Client: The target is the DUF1476 domain-containing protein from Alphaproteobacteria: MTTFDDRKNAFEKKYAHDEEMLFKAVARRNRLVGLWAAELLGKSGSEADAYAKEIVLADLKLPGPDDVIERLEADLGARADAATIRAKLDELLPVAKAQLIAELDDQEG

The starting nanobody is: EVQLVESGGGLVKPGGSLRLSCAASGFTSDNPVMAWFRQAPGKEREFVSAIILEGIILYADSVKGRFTISRDNAKNSLYLQMNSLRAEDTAVYYCAAIEYRNFRPKWNEESMYWGQGTLVTVSS

Co-folded model of the target and the binder:
């Protein structure tokens, strides 16, 4: 039998879990778009990985919703415009969510 | 009541090492995202390192290759191994964790729980 405190604790845990998953999915999306951008910049291997991590960090450090787009515009120049970058971000979010969910399902068995 | 308690700070000579610890409790998430920040006198608090998820471990450029972040999930603890310390590493080091009550959390005081800080002084 669930008490009021048990219901409250379960709700708060689910909410925190859902928000944590979204945060992690956004970070993964930013890594994916960073890898896409690294390819356009001619980076590979460890250089591409380092660049992608810089993109993840940039989104976390700056206030404002479009910090990743501004960084990518500056880096990519004529290789891609803001509309292309926004479209790629929109494309990659469901990809990132699916990858995160697949990893969690493997861990839970 | 979320609590983050740092320890391990102190006085060390240049080139020395310290290991910081952060004990976390009171989180409703099983695996909160955690990070280290630092603040030198007269400067803004700056990012040092974070563990976001497996495969995404972040370091500030100024500490790459010298600092190593790790986590012990069983103890709910975050660690920062600091090697090859320099005078410019002198700061109060803060453990931080993401407050998941906000939809789009960022590295700022409104989005994070903060510990009290532990002072690291690197001096001859």
């Amino acid at each position: 039998m669930t008490t009021f405190d048990d219901r409250k604790n379960a709700f708060e845990k689910k909410y925190a879990h859902d928000e944590e998953m979204l945060f992690k999915a956004v970070a993964r999306r930013n890594r994916l778009v960073g890898l896409w951008a690294a390819e356009l910049l001619g980076k590979s291997g460890s250089e591409a990985d380092a660049y992608a991590k810089e993109i993840v960090l940039a989104d976390l450090k700056l206030p404002g919703p479009d910090d990743v787009i501004e960084r990518l515009e500056a880096d990519l120049g004529a290789r891609a415009d803001a509309a292309t970058i926004r479209a790629k971000l929109d494309e990659l979010l469901p990809v990132a969510k699916a990858q995160l969910i697949a990893e969690l399902d493997d861990q839970e068995g | 009541e979320v609590q983050l308690v740092e320890s391990g700070g102190g006085l060390v000579k240049p080139g020395g090492s310290l290991r910081l610890s952060c004990a976390a409790s009171g989180f409703t998430s099983d695996n909160p995202v955690m990070a280290w920040f630092r603040q030198a006198p007269g400067k803004e608090r700056e990012f040092v390192s974070a563990i976001i998820l497996e495969g995404i471990i972040l370091y500030a450029d100024s500490v790459k290759g010298r600092f190593t972040i790790s986590r012990d999930n069983a103890k709910n603890s975050l660690y920062l191994q600091m090697n090859s310390l320099r005078a410019e590493d002198t700061a109060v080091y803060y453990c931080a964790a993401i407050e998941y009550r906000n939809f789009r959390p960022k590295w700022n005081e409104e989005s994070m729980y903060w510990g009290q800080g532990t002072l690291v002084t690197v001096s001859s």

Consultant: Every structure and binding outcome here is predicted from modeled complexes, not measured.

Client: What does R104→G do in the binder's CDR3?

Consultant: It is predicted to be very harmful. The arginine sits near the like-charged target R29, so removing it might seem useful, yet the mutant has no reliable binding pose. Glycine may make the loop too flexible.

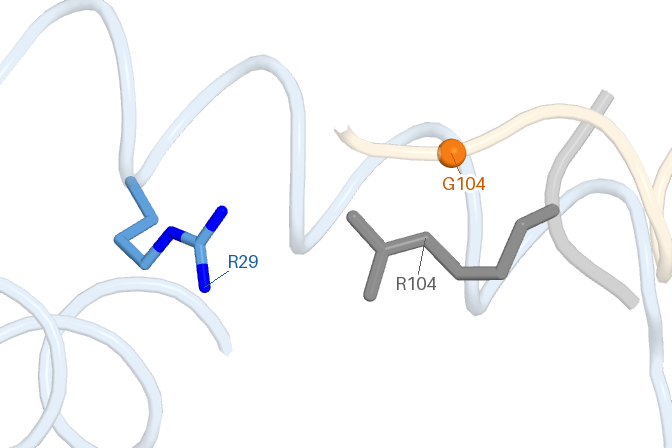
R104→G near target R29, with the old side chain in gray, the new residue in orange and the target's residues in blue. Only one of the repeated predictions is pictured each time, with dashes for its possible hydrogen bonds; the text follows the consensus of the predictions, so the two can differ.

Client: And L58→A, in CDR2?

Consultant: This swap is also predicted to be very harmful. Leucine rests against target K53, V56 and L57, and with alanine the binder's placement becomes uncertain. A methyl group is probably too short to cover that patch.

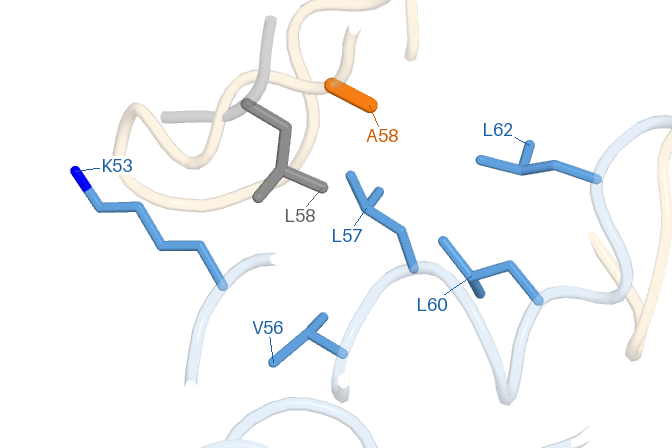
L58→A with target K53, V56, L57, L60 and L62.

Client: What about L53→W in the same loop?

Consultant: The prediction is strongly harmful. Leucine lies against target K24, while the mutant yields no convincing complex. The bulky indole may not fit beside that helix.

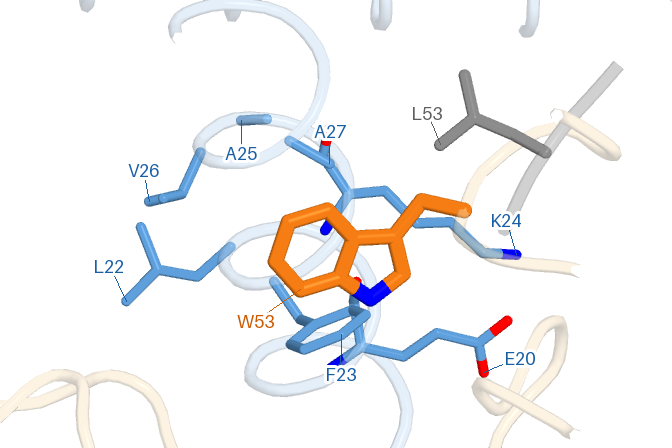
L53→W overlaid on the earlier pose, near target F23, K24 and A27.

Client: How does W107→Y fare in CDR3?

Consultant: It comes out as very harmful in the predictions. Tryptophan both packs against target L60 and shares a backbone hydrogen bond with it. Tyrosine gives no dependable pose, perhaps because its hydroxyl suits this greasy spot poorly.

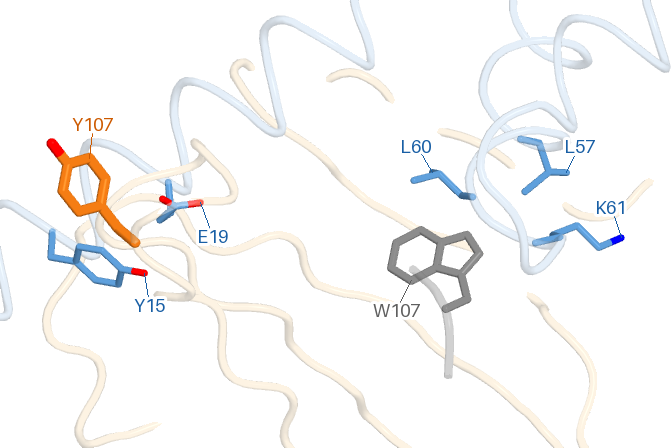
W107→Y overlaid on the earlier pose, near target L57, L60 and K61.

Client: And Y100→H, also in CDR3?

Consultant: A large harmful effect is predicted. Tyrosine lies across target E19, E20 and F23, and the mutant cannot be placed reliably. Histidine's smaller, more polar ring may be a poor substitute for that packing.

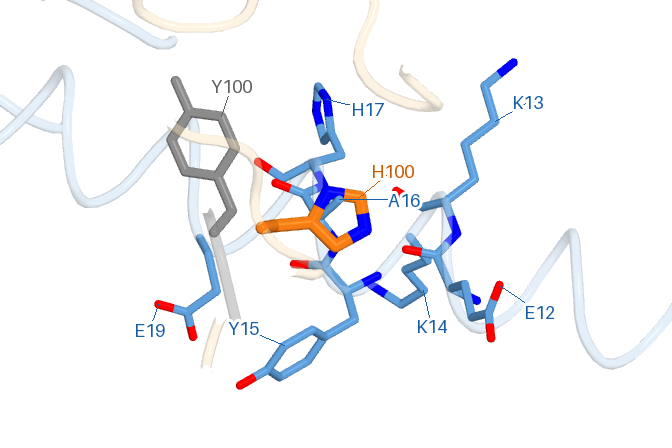
Y100→H overlaid on the earlier pose, near target Y15, A16 and E19.

Client: What happens with Y59→A in CDR2?

Consultant: It is predicted to be very harmful. Tyrosine only grazes target L57, yet without it the pose is uncertain. The contacts don't explain so large a loss.

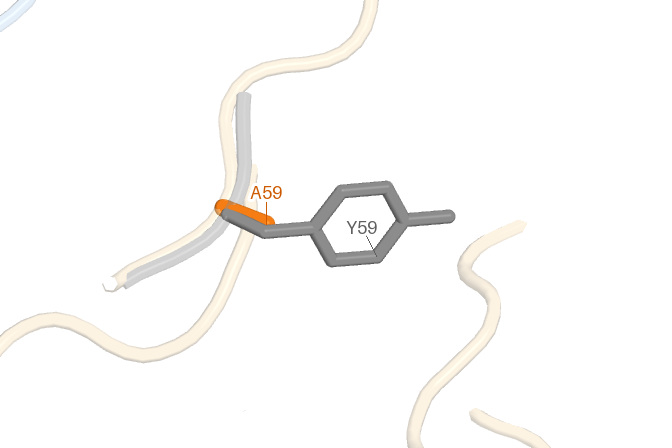
Y59→A overlaid on the earlier pose, with no target residue close enough to draw.

Client: And I56→R, in that loop too?

Consultant: Severely harmful, by prediction. Isoleucine leans on target R31, and the mutant finds no clear binding arrangement. A positive charge beside that arginine is plausibly repelled.

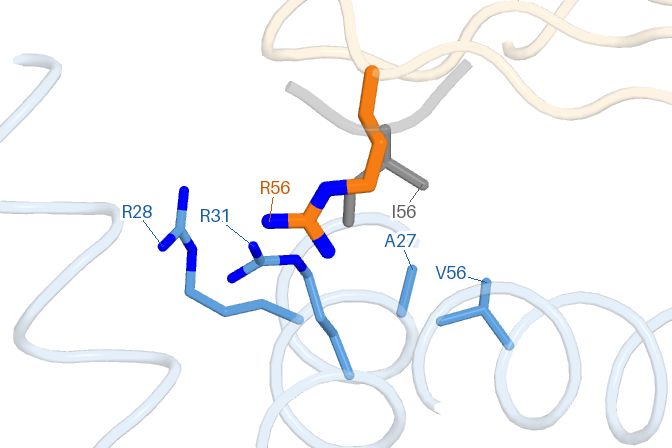
I56→R overlaid on the earlier pose, near target A27, R28, R31 and V56.

Client: What does Y100→F do in CDR3?

Consultant: It is predicted to be helpful, and this mutant replaces the start as the working design. Phenylalanine covers the same target residues, E19, E20 and F23. Only the hydroxyl is gone, which suggests that the site prefers a nonpolar ring.

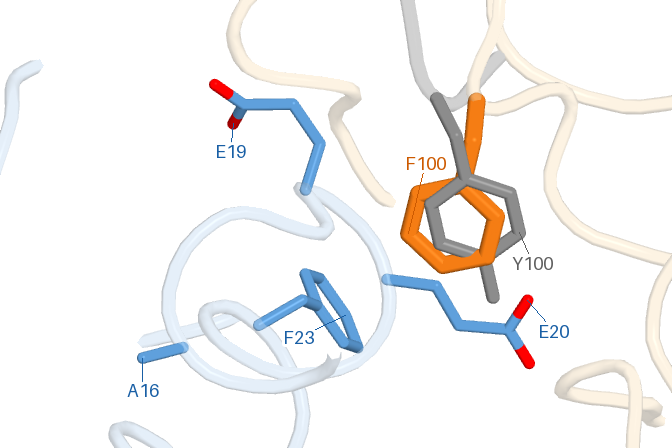
Y100→F with target A16, E19, E20 and F23.

Client: On that background, what about G55→R in CDR2?

Consultant: That is predicted to be very harmful. Glycine just brushes target R31, and arginine leaves no trustworthy pose. Its charge may be unwelcome near target K24, R28 and R31.

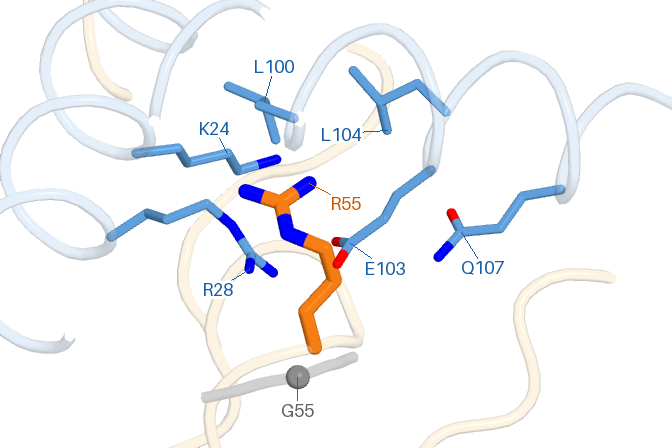
G55→R overlaid on the earlier pose, near target K24, R28, E103 and Q107.

Client: And F103→R in CDR3?

Consultant: The predictions call it helpful, so it joins F100 in the working design. Phenylalanine packs against target E19, which arginine hardly reaches, but binder I52 and P105 pick up packing against target F23. The benefit may be indirect, or may reflect a positive charge near an acidic stretch of helix.

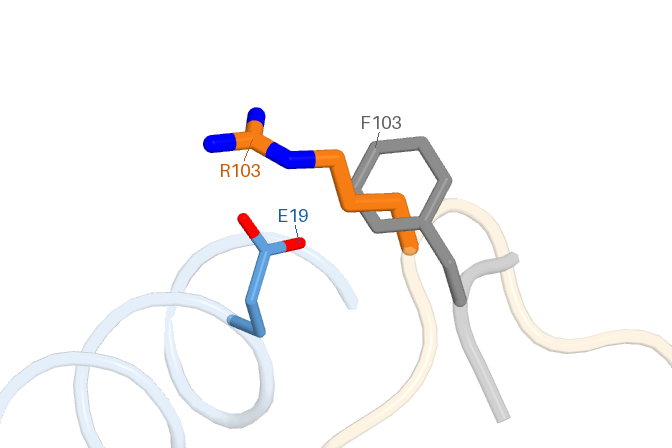
F103→R beside target E19.

Client: How about S29→R in CDR1?

Consultant: It is predicted to be harmful. Serine hydrogen-bonds to target E20, while arginine forms salt bridges with target D18 and E20 and lies against E20 and M21. However, binder I56 loses its packing on target R28. That loss, or the cost of immobilizing a long side chain, may outweigh the new contacts.

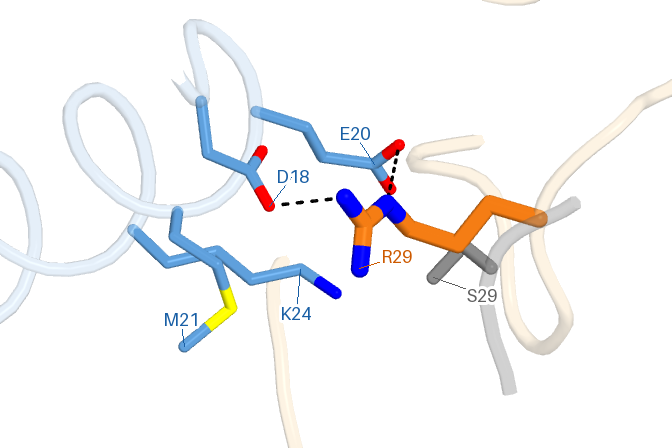
S29→R with target D18, E20, M21 and K24.

Client: What about P32→A in the same loop?

Consultant: The predicted effect is very harmful. Proline makes only glancing contact with target E20, yet the alanine mutant has no well-defined pose. Proline's rigid ring may hold CDR1 in shape.

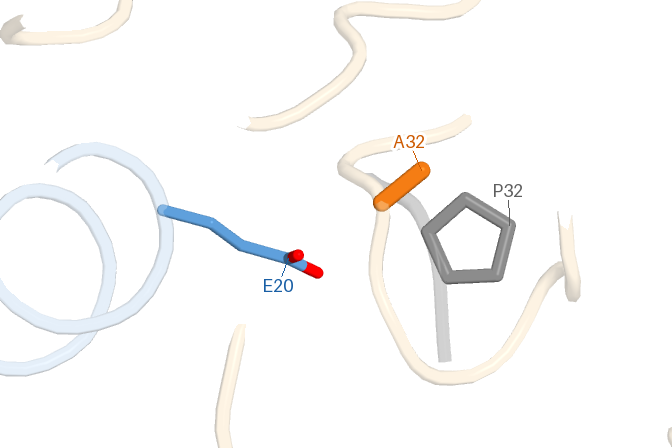
P32→A overlaid on the earlier pose, near target E20.

Client: And G55→E in CDR2?

Consultant: This one is predicted to be harmless but no improvement, so the working design keeps glycine. Where glycine skims target R31 and K53, glutamate packs against R31 and forms a salt bridge with target R28. It also nears the like-charged target E103, and binder V33, E54 and I56 lose contacts with target K24, Q107 and R28, respectively. Gains and losses seem to cancel.

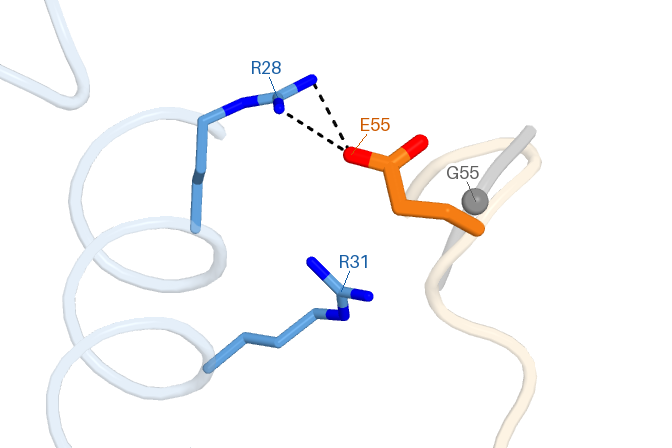
G55→E with target R28 and R31.

Client: What does P32→H do in CDR1?

Consultant: It is predicted to be highly harmful. Histidine, like proline, scarcely meets target E20, so the contacts offer no explanation. Together with the alanine mutant, this hints at a role for proline in loop shape.

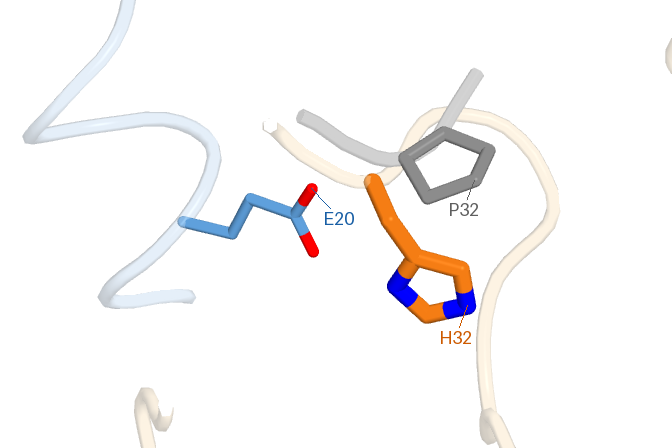
P32→H beside target E20.

Client: And W107→F in CDR3?

Consultant: It is predicted to be very helpful, and the working design takes it on. Just before the swap, tryptophan rests on target L60 and K61. Phenylalanine sits against target L57 and L60 and shares a backbone hydrogen bond with L60. Binder R103 and R104 gain backbone hydrogen bonds to target Y15 and E19, respectively, and binder K106 gains packing on L60.

A smaller, wholly nonpolar ring may let the loop seat better. That would fit tyrosine's poor result, though that swap is on the starting background.

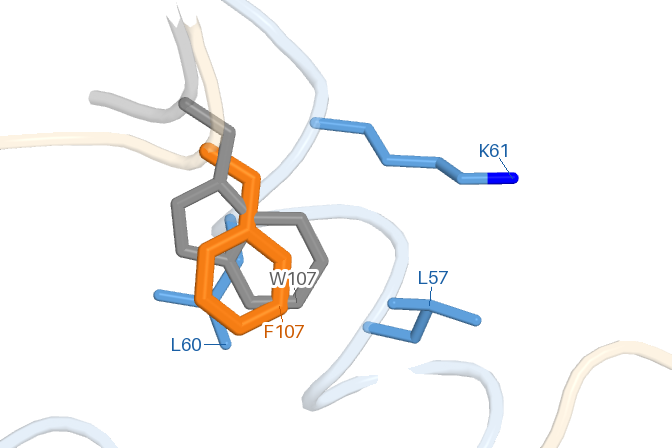
W107→F with target L57, L60 and K61.

Client: What about F100→Q in that loop?

Consultant: Predictions make it very harmful. Phenylalanine spans target A16, E19, E20 and F23, and glutamine trades that packing for backbone hydrogen bonds with E19 and E20. Binder R103, K106 and F107 also lose contacts with target Y15, L60 and L57, respectively. The ring appears to anchor much of CDR3.

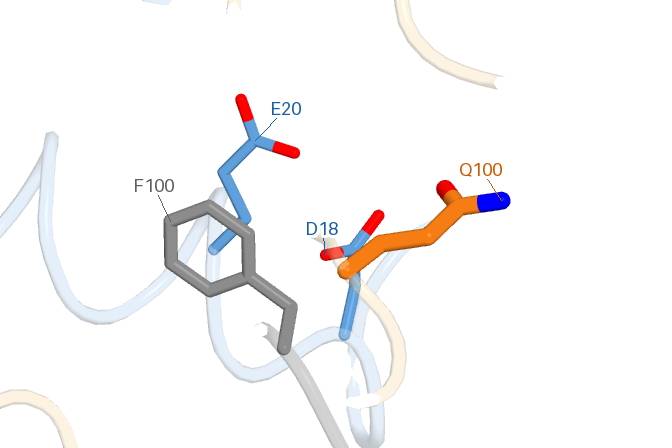
F100→Q near target D18 and E20, with the old binder overlaid on the new pose.

Client: Which design comes out best overall?

Consultant: The one combining Y100→F, F103→R and W107→F, which is predicted to be far better than the start: EVQLVESGGGLVKPGGSLRLSCAASGFTSDNPVMAWFRQAPGKEREFVSAIILEGIILYADSVKGRFTISRDNAKNSLYLQMNSLRAEDTAVYYCAAIEFRNRRPKFNEESMYWGQGTLVTVSS

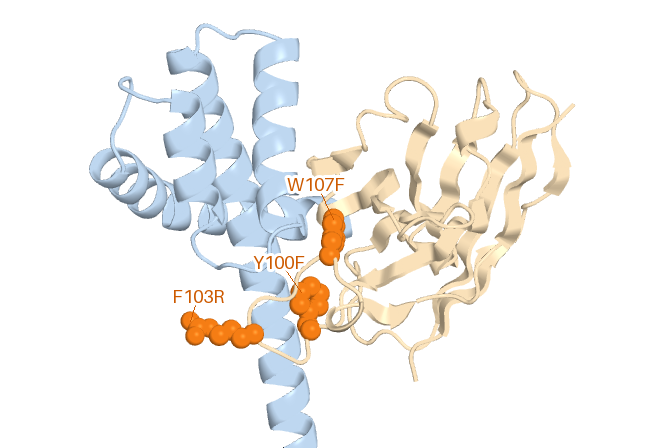
The whole final complex, with the target in pale blue, the binder in pale orange and the side chains that differ from the start as orange spheres.

Client: So what does this target want from a binder?

Consultant: The predictions favor nonpolar packing on two helical patches. Binder V33, I52, I98, F100 and P105 gather around target F23, while binder F47, L58 and F107 cover the patch containing target V56, L57 and L60. At binder positions 100 and 107, phenylalanine is the best of the side chains tried. In CDR2, the predictions favor keeping the aliphatic L53, I56 and L58.

Polar contacts complete the modeled interface. Binder S29 hydrogen-bonds to target E20, binder K106 forms a salt bridge with target D59, and binder R103 and R104 add backbone hydrogen bonds. Binder P32 and Y59 look worth keeping despite their slight contact.

The predictions disfavor polar side chains at binder positions 100 and 107, tryptophan at 53, alanine at 58 and glycine at 104. They also disfavor arginine at 55 or 56, near target R28 and R31, and at 29, even though it adds salt bridges there.